Edits to a minibinder against protease synthase and sporulation protein PAI 2

The target is protease synthase and sporulation protein PAI 2 from Pseudoalteromonas.

Target sequence: MSYPRNYYIESNPNILSSVITKHPLATLTVIQEGKIKTVFVPLTLSDDHAYLLGHATKDNPIFHTGGVIQAVFHCEDHYLSPTVIPAIKLPTWLYANVIVEGELALIATDDEKYASIQAQITHFEQFSNSDWQLDSVPANQRQSLFNAINFFKIKINTMHGAFKLSQNQSSDIREKIRTHLTSSKTMLASYVC

Starting binder sequence: SEVANLRFLLYFIFGGASVAEFKEILDAIMADNVKNDGDASDAEVQEFRDRLQEVYEQYKAAN

Predicted complex (target, then binder):
């Protein structure tokens, strides 16, 4: 029996990309010399959804491996008590995570670096309704900053969601859970069917 | 302003670093003597270094 069980696997690409877009700070995991290394880097989906794009300082351990990498994106988690919804009978944790496995490569051309960070600025500045533009910084100054870091892309080999949202419960119970999550202002509510 | 825009990009890329790490990053940037599509003049390089120093002082004061 596989883990998670099949009804907890989310495969809809629009739902998966929604989690990535709304929660772009990824947990990245690599294996280096038999040891697990974990870092946290914001990532943005490429336009064709084939890559995750990012940047990090050159000493980041993600650059010192064979290129195989896991990225996990986390929606909020939520503890659900039967004291709140008695029909669930047992306490549980609700969550919605997207798990990507892929291969990291450096971005080498200046045009790709510019496009990558401009896309990320556009994406993250929308969280604050800002339209700040990268071309507000002169090109020679931007290039100085870019030379201090590595730009990278992760080719997406597999992607799936691990969503535990009481999918095995009746529609009545799921509606109560959705209403509760909405009142708690968690994004999990939007993924409860 | 040009300093504010440079600060924004520096914080976007390097925000969350300690003051010591941020200084090391800025020192490395200044040591690289950055180029664009043409060579920057000595005056342009010095203005950039002055702006970086100003951003550093603001970062140190805020952290």
């Amino acid at each position: 029996m596989s883990y998670p069980r099949n009804y907890y696997i989310e495969s809809n690409p629009n739902i998966l990309s929604s989690v990535i877009t709304k929660h772009p700070l990824a947990t990245l995991t690599v294996i280096q010399e038999g040891k697990i290394k974990t870092v946290f880097v914001p990532l943005t989906l490429s336009d064709d959804h084939a890559y995750l794009l990012g940047h990090a300082t050159k000493d980041n351990p993600i650059f010192h491996t064979g290129g195989v990498i896991q990225a996990v994106f986390h929606c909020e988690d939520h503890y659900l008590s039967p004291t709140v919804i008695p029909a669930i009978k047992l306490p549980t944790w609700l969550y919605a995570n997207v798990i990507v496995e892929g291969e990291l490569a450096l971005i080498a051309t200046d045009d790709e670096k510019y496009a990558s960070i401009q896309a990320q600025i556009t994406h993250f500045e929308q969280f604050s309704n800002s339209d700040w533009q990268l071309d507000s910084v002169p090109a020679n100054q931007r290039q100085s900053l870019f030379n201090a870091i590595n730009f990278f892309k992760i080719k997406i080999n597999t992607m799936h969601g691990a969503f535990k949202l009481s999918q095995n419960q009746s529609s009545d119970i799921r509606e109560k859970i959705r209403t509760h999550l909405t009142s708690s202002k968690t994004m999990l509510a939007s993924y409860v069917c | 302003s040009e300093v504010a825009n440079l600060r924004f990009l520096l914080y976007f890329i390097f925000g969350g670093a300690s003051v010591a790490e941020f200084k090391e990053i800025l020192d490395a940037i200044m040591a690289d003597n950055v180029k664009n599509d043409g060579d920057a003049s000595d005056a342009e390089v010095q203005e950039f270094r002055d702006r970086l120093q100003e951003v550093y002082e603001q970062y140190k004061a805020a952290n």

All structures and the effects of all edits are inferred by computation, not measured.

1. Hypothetically, would the binder edit N36L make it worse or better at binding the target? Worse, by prediction. N36, in the binder's second helix, has no steady contact with the target, and with leucine there the binder cannot be placed with confidence. The contacts do not explain the loss. The starting design remains the running best.

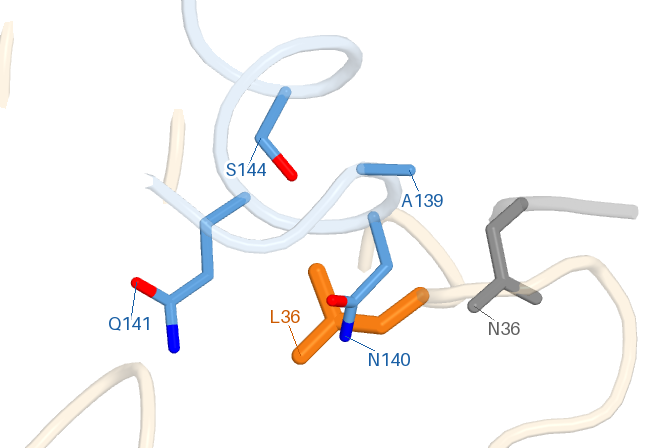
N36L overlaid on the earlier pose, with the old side chain in gray, the new one in orange, and target residues A139, N140, Q141 and S144 in blue. Here and below, any dashes link polar atoms that lie close in one sampled model; the text goes by what most predictions agree on, which may be fewer bonds.

2. Is the design with N5L and V34Y predicted to bind more strongly? No, it appears to bind far more weakly, and its position is uncertain. Binder N5, in the first helix, hydrogen-bonds to target W132 and rests against target S136, while binder V34, in the second, only grazes target Q143. Leucine's side chain cannot form that bond, a plausible cost, though either edit could be responsible.

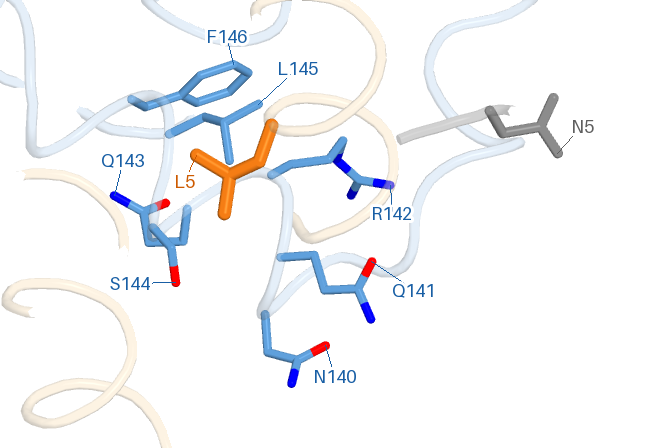
N5L overlaid on the earlier pose, with target residues N140 through F146.

3. Would you keep N5Y or drop it? Drop it; predicted binding suffers badly, and no reliable arrangement of the complex emerges. This time position 5 changes alone. A small amide apparently suits the space beside target W132 and S136, whereas tyrosine is bulky and holds its polar group much farther from the backbone.

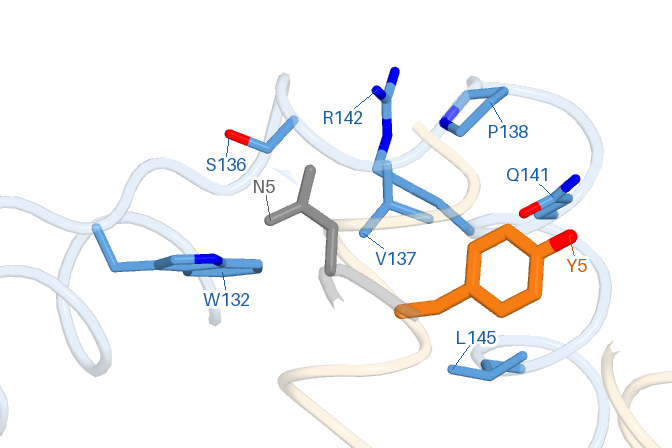
N5Y overlaid on the earlier pose, with target residues including W132, S136 and V137.

4. Do L6K and F14L together improve recognition of the target? No, modelled recognition worsens sharply, leaving the binder's placement in doubt. In the running best, these first-helix residues make hydrophobic contacts, L6 with target L145 and F14 with target I149. Adding a charge at one and removing an aromatic ring at the other could each be harmful, and their effects cannot be separated.

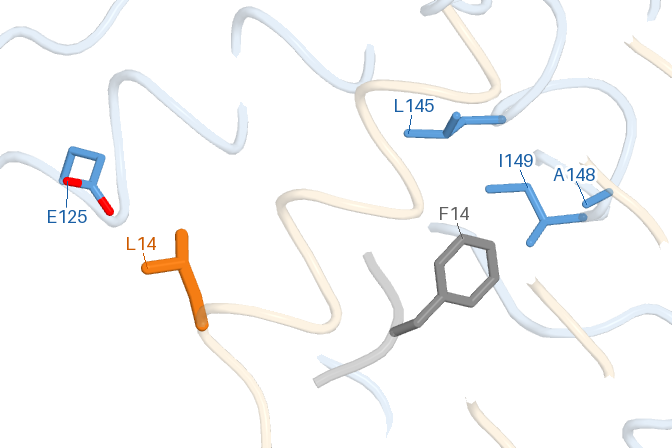
F14L overlaid on the earlier pose, with target residues E125, L145, A148 and I149.

5. How does predicted affinity change with L9M? It falls steeply. Binder L9, in the first helix, nestles among target W132, L134, V137, R142 and L145, while the methionine design has no dependable pose. Methionine is also hydrophobic, so this pocket probably selects for shape too, preferring branched leucine to a longer, more flexible chain.

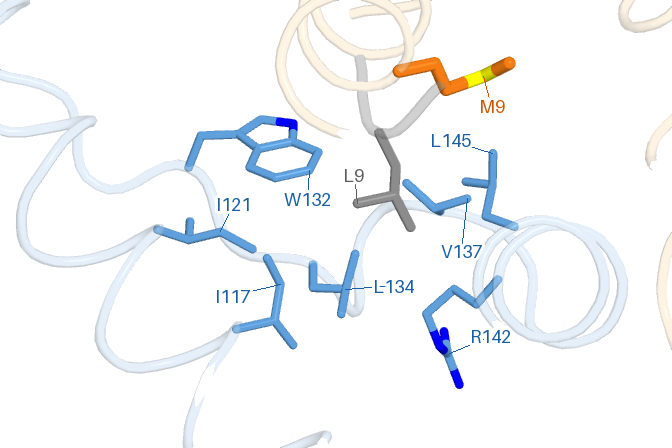
L9M with target residues including W132, L134, V137, R142 and L145.

6. What does N33Y do to the binder's predicted affinity? It raises it greatly. N33, in the second helix, makes no lasting contact, but tyrosine lies against target N140 and Q141, and its backbone hydrogen-bonds to target S144. Binder D32 also gains packing and a hydrogen bond with S144, and binder F14 reaches target A148, although binder I29 and F48 give up some contacts. The ring likely extends the interface over surface that the shorter asparagine leaves uncovered. This design becomes the running best.

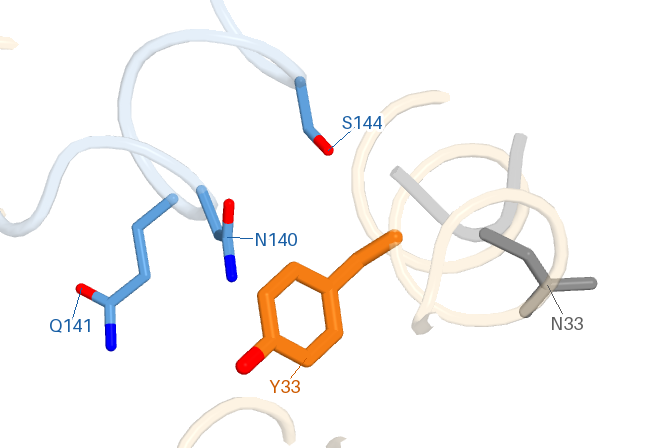
N33Y with target residues N140, Q141 and S144.

7. Would adding L6H and F12I make the binder worse or better? Far worse, according to the prediction. Binder position 6 trades its contact with target L145 for one with target V137 and a hydrogen bond to target Q141. Binder F12, also in the first helix, spans target I117, Q120, I121 and F124, whereas isoleucine reaches only I121. The lost packing may outweigh the new bonds, including one from the backbone of binder I13 to target H55, but neither edit is isolated.

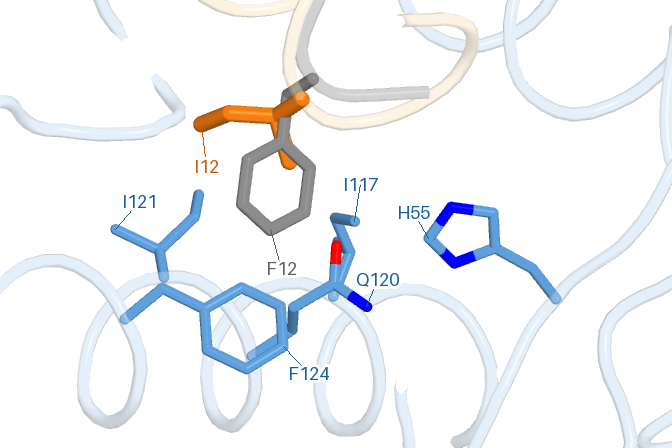
F12I with target residues H55, I117, Q120, I121 and F124.

8. Is the design with N5L and F8N predicted to bind more strongly? No, it appears much weaker. Binder L5 still touches target S136 but lacks the hydrogen bond to target W132. One helical turn along, binder F8 lies against target E125 and W132, and asparagine retains only W132. Either loss could matter, and a new contact between binder F12 and W132 does not make up the difference.

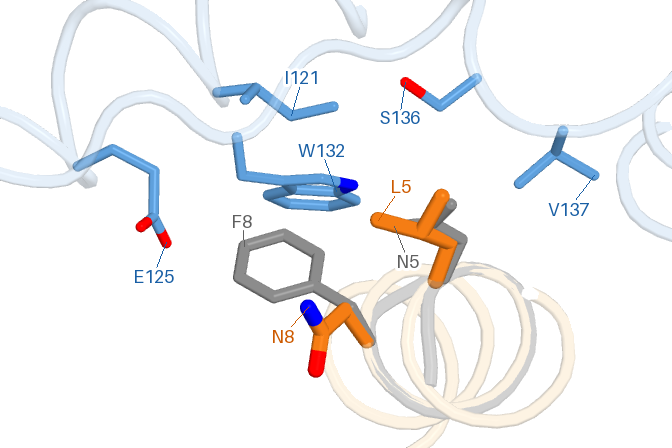
N5L and F8N with target residues including E125, W132 and S136.

9. Would you keep or drop the pair L9Y and L10K? Drop it; computed binding suffers heavily, and the binder has no trustworthy placement. In the running best, L9 sits among target W132, L134, V137 and L145, and its neighbour L10 also leans on L145. Tyrosine may crowd the pocket, and lysine may bring charge onto a nonpolar surface, with each one's share unknown.

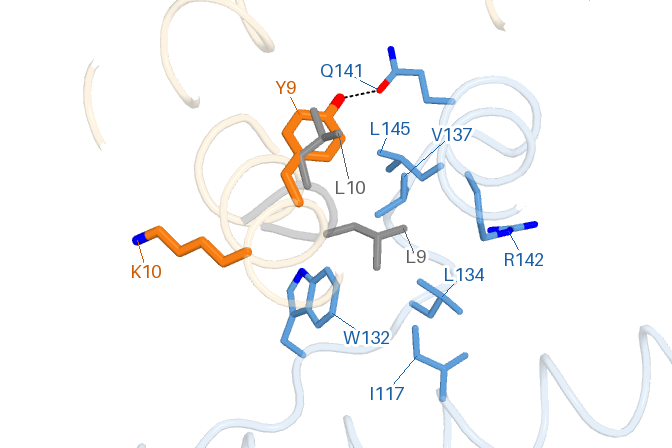
L9Y and L10K with target residues including W132, L134, V137 and L145.

10. Does L6N confer improved recognition of the target? No, predicted recognition worsens greatly. Binder L6 normally helps cover target L145, and with asparagine the complex is too uncertain to assign contacts. The two side chains are similar in size, which suggests that hydrophobic character matters here. The earlier designs with lysine or histidine at this position fit that reading.

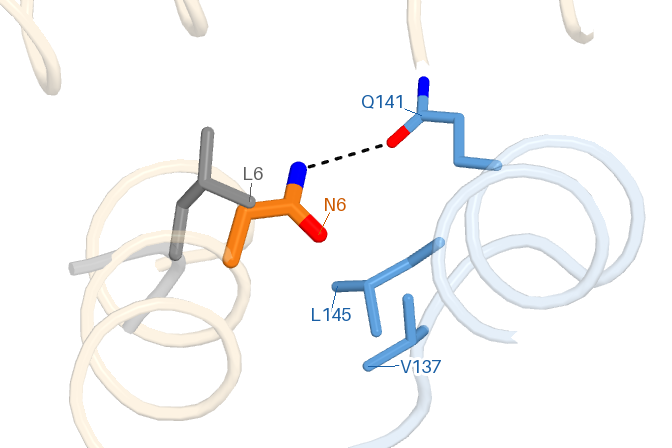
L6N with target residues V137, Q141 and L145.

11. What change in predicted affinity results from D32Q? It falls. Binder D32, in the second helix, touches and hydrogen-bonds to both target S144 and N147. Glutamine keeps the contact but forms neither bond, perhaps because the shorter, charged aspartate is better placed to accept them. Binder Y33 gains packing against target S144, while binder L6, F12 and I13 each lose some hydrophobic contact.

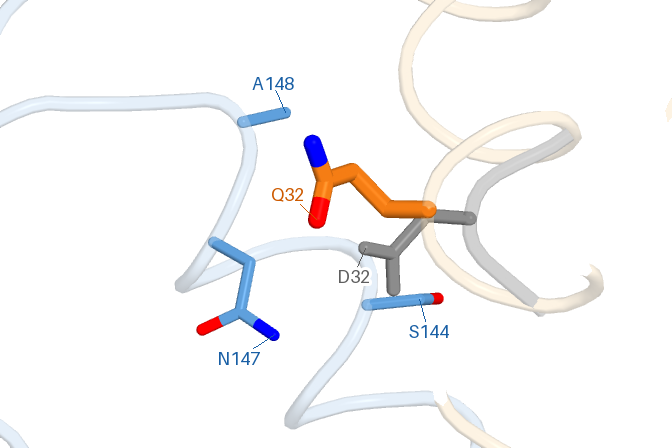
D32Q with target residues S144, N147 and A148.

12. What do N5D and D32L do to the expected affinity? They lower it sharply. Binder D5 preserves the hydrogen bond to target W132 and the contact with target S136, though it adds a charge. Binder L32 meets target N147 and A148 without aspartate's hydrogen bonds. Binder Y33 also loses its backbone bond to target S144, and binder I13 and F14 shed contacts. The visible changes point toward position 32, but a cost from N5D cannot be excluded.

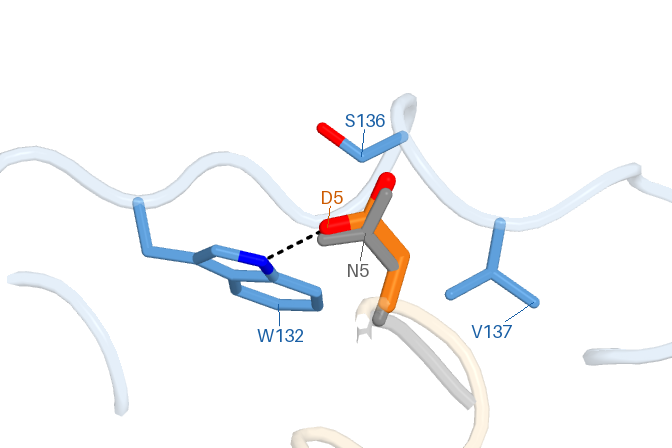
N5D with target residues W132, S136 and V137.

13. Hypothetically, would N5H make binding worse or better? Much worse, as modelled. Histidine stays against target S136 but loses the hydrogen bond to target W132, with no other contact changing. That bond therefore seems important, and polarity alone does not secure it: the side chain probably needs suitable length and geometry.

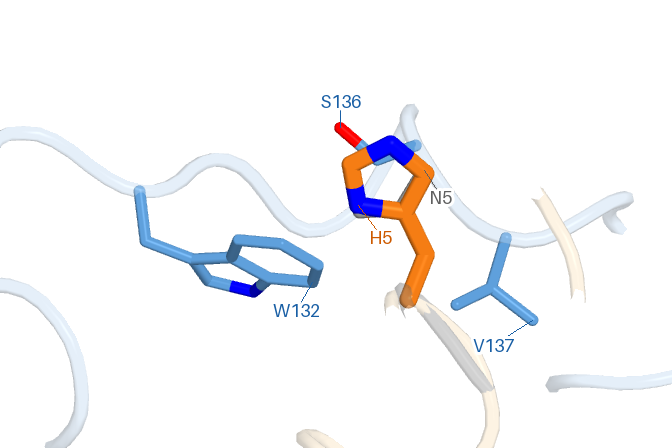
N5H with target residues W132, S136 and V137.

14. Is the L10E design predicted to bind the target more strongly? No, it appears to bind far more weakly, with no well-defined pose. Binder L10 lies against target L145, and glutamate would put a carboxylate beside that hydrophobic side chain. The cost of shielding a charge from water is a likely explanation, consistent with the earlier design containing L10K.

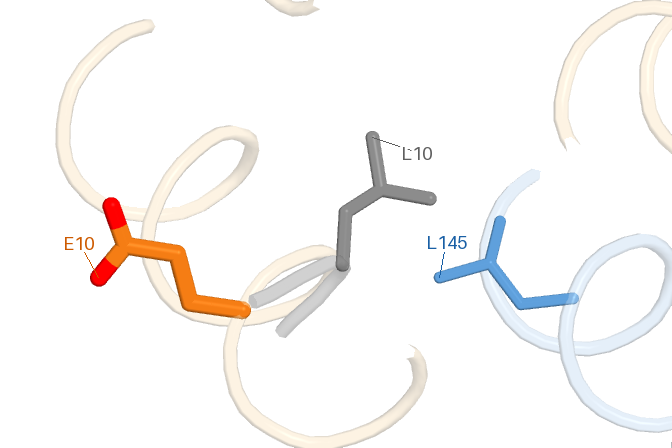
L10E overlaid on the earlier pose, with target residue L145.

15. Would you keep F8H or drop it? Keep it; predicted binding improves. Phenylalanine simply rests against target E125 and W132, whereas histidine hydrogen-bonds to E125 and still presents a ring to W132. A polar ring seems to suit this mixed site; asparagine, in the earlier paired design, makes no such bond. Binder L9 also picks up target R142, while binder F14 lets go of target A148. The running best now carries F8H and N33Y.

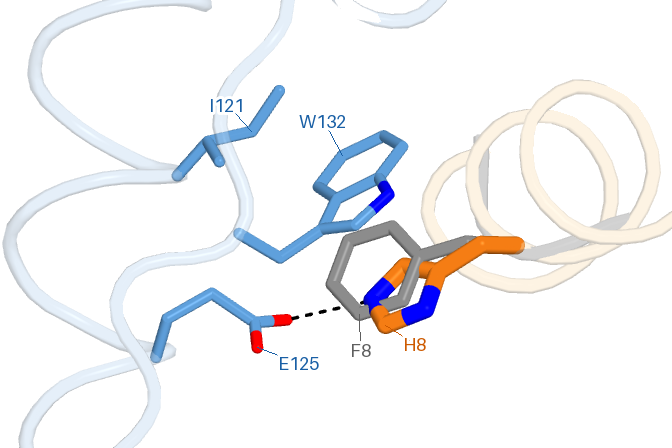
F8H with target residues I121, E125 and W132.

16. Does I29L improve recognition of the target? No, computed recognition is far worse. Both side chains, in the second helix, touch target S144 and L145, but the surroundings shift. Binder L6 loses target L145 and binder D37 loses its packing against target N140, while binder F14 gains L145 and binder R51 bonds to target Q141. Moving the side chain's branch point may disturb how the helices settle, although the contacts do not clearly explain so large a loss.

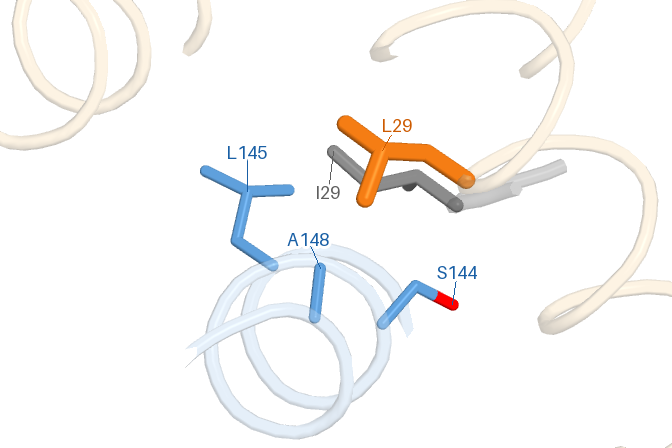
I29L with target residues S144, L145 and A148.

17. How does predicted affinity respond to Y33H? It falls. In the running best, Y33 covers target N140 and Q141, hydrogen-bonds to N140, and bonds through its backbone to target S144. Histidine touches N140 and bonds to S144, but loses Q141 and the N140 bond, and binder D32 no longer packs against S144. Tyrosine's greater reach probably explains its advantage over both histidine and asparagine.

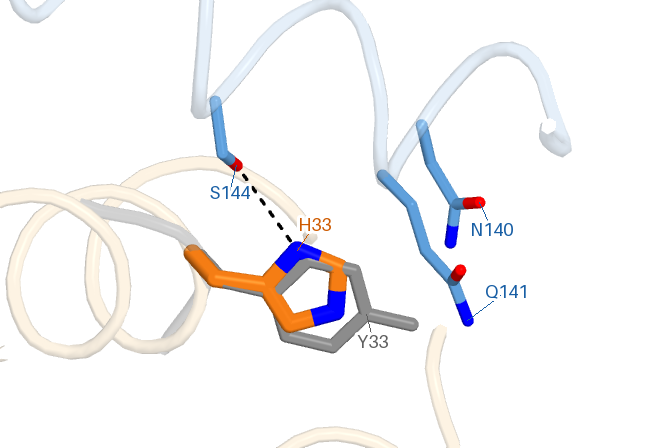
Y33H with target residues N140, Q141 and S144.

18. What do A17L and R51M do to the binder's predicted affinity? They raise it. Binder A17, in a loop, has no regular target contact, and leucine there only brushes target T57. In the binder's third helix, arginine and methionine alike just graze target Q141. Such marginal contacts do not explain the gain, and neither edit can be credited alone. Both join the running best.

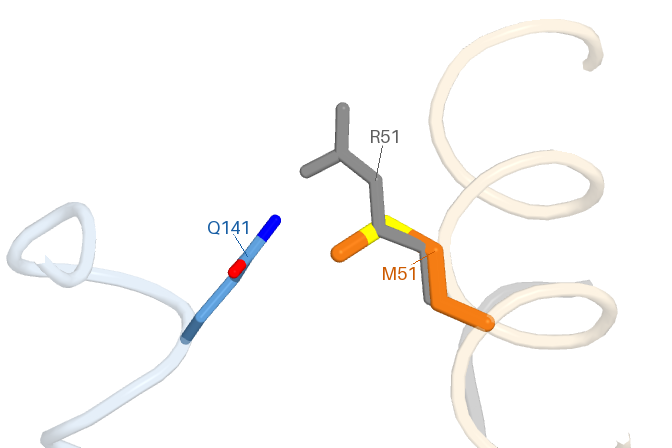
R51M with target residue Q141.

The best design overall carries F8H, A17L, N33Y and R51M. It is predicted to bind far better than the starting design, and its interface is modelled with confidence.

Final binder sequence: SEVANLRHLLYFIFGGLSVAEFKEILDAIMADYVKNDGDASDAEVQEFRDMLQEVYEQYKAAN

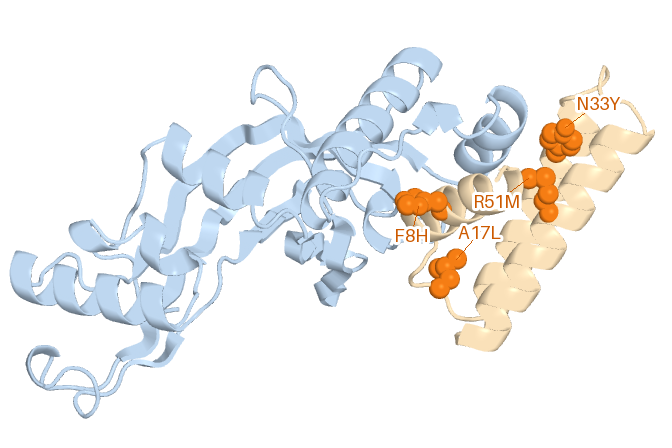
The whole final complex, with the target in pale blue, the binder in pale orange, and side chains that differ from the start as orange spheres.

The predictions favor a hydrophobic face on the binder's first helix: L9 in the pocket around target W132, L134 and V137, with L6 and L10 against target L145. Binder F12 covers target I117, Q120, I121 and F124, and binder I13 and F14 reach target I149, though none of these three is tested alone. Beside this face, the favored residues are polar: asparagine at position 5 to bond with target W132, and histidine at position 8 to bond with target E125.

On the second helix, the predictions favor isoleucine at 29 against target S144 and L145, aspartate at 32 to bond with target S144 and N147, and tyrosine at 33 across target N140 and Q141. Binder L17 and M51 are favored as a pair, for unclear reasons.

The predictions argue against polar or charged side chains at binder positions 6 and 10, against giving up the hydrogen bonds at 5, 32 or 33, and against leucine at 36. Even conservative swaps in the packed positions call for caution, since L9M and I29L both carry large predicted costs.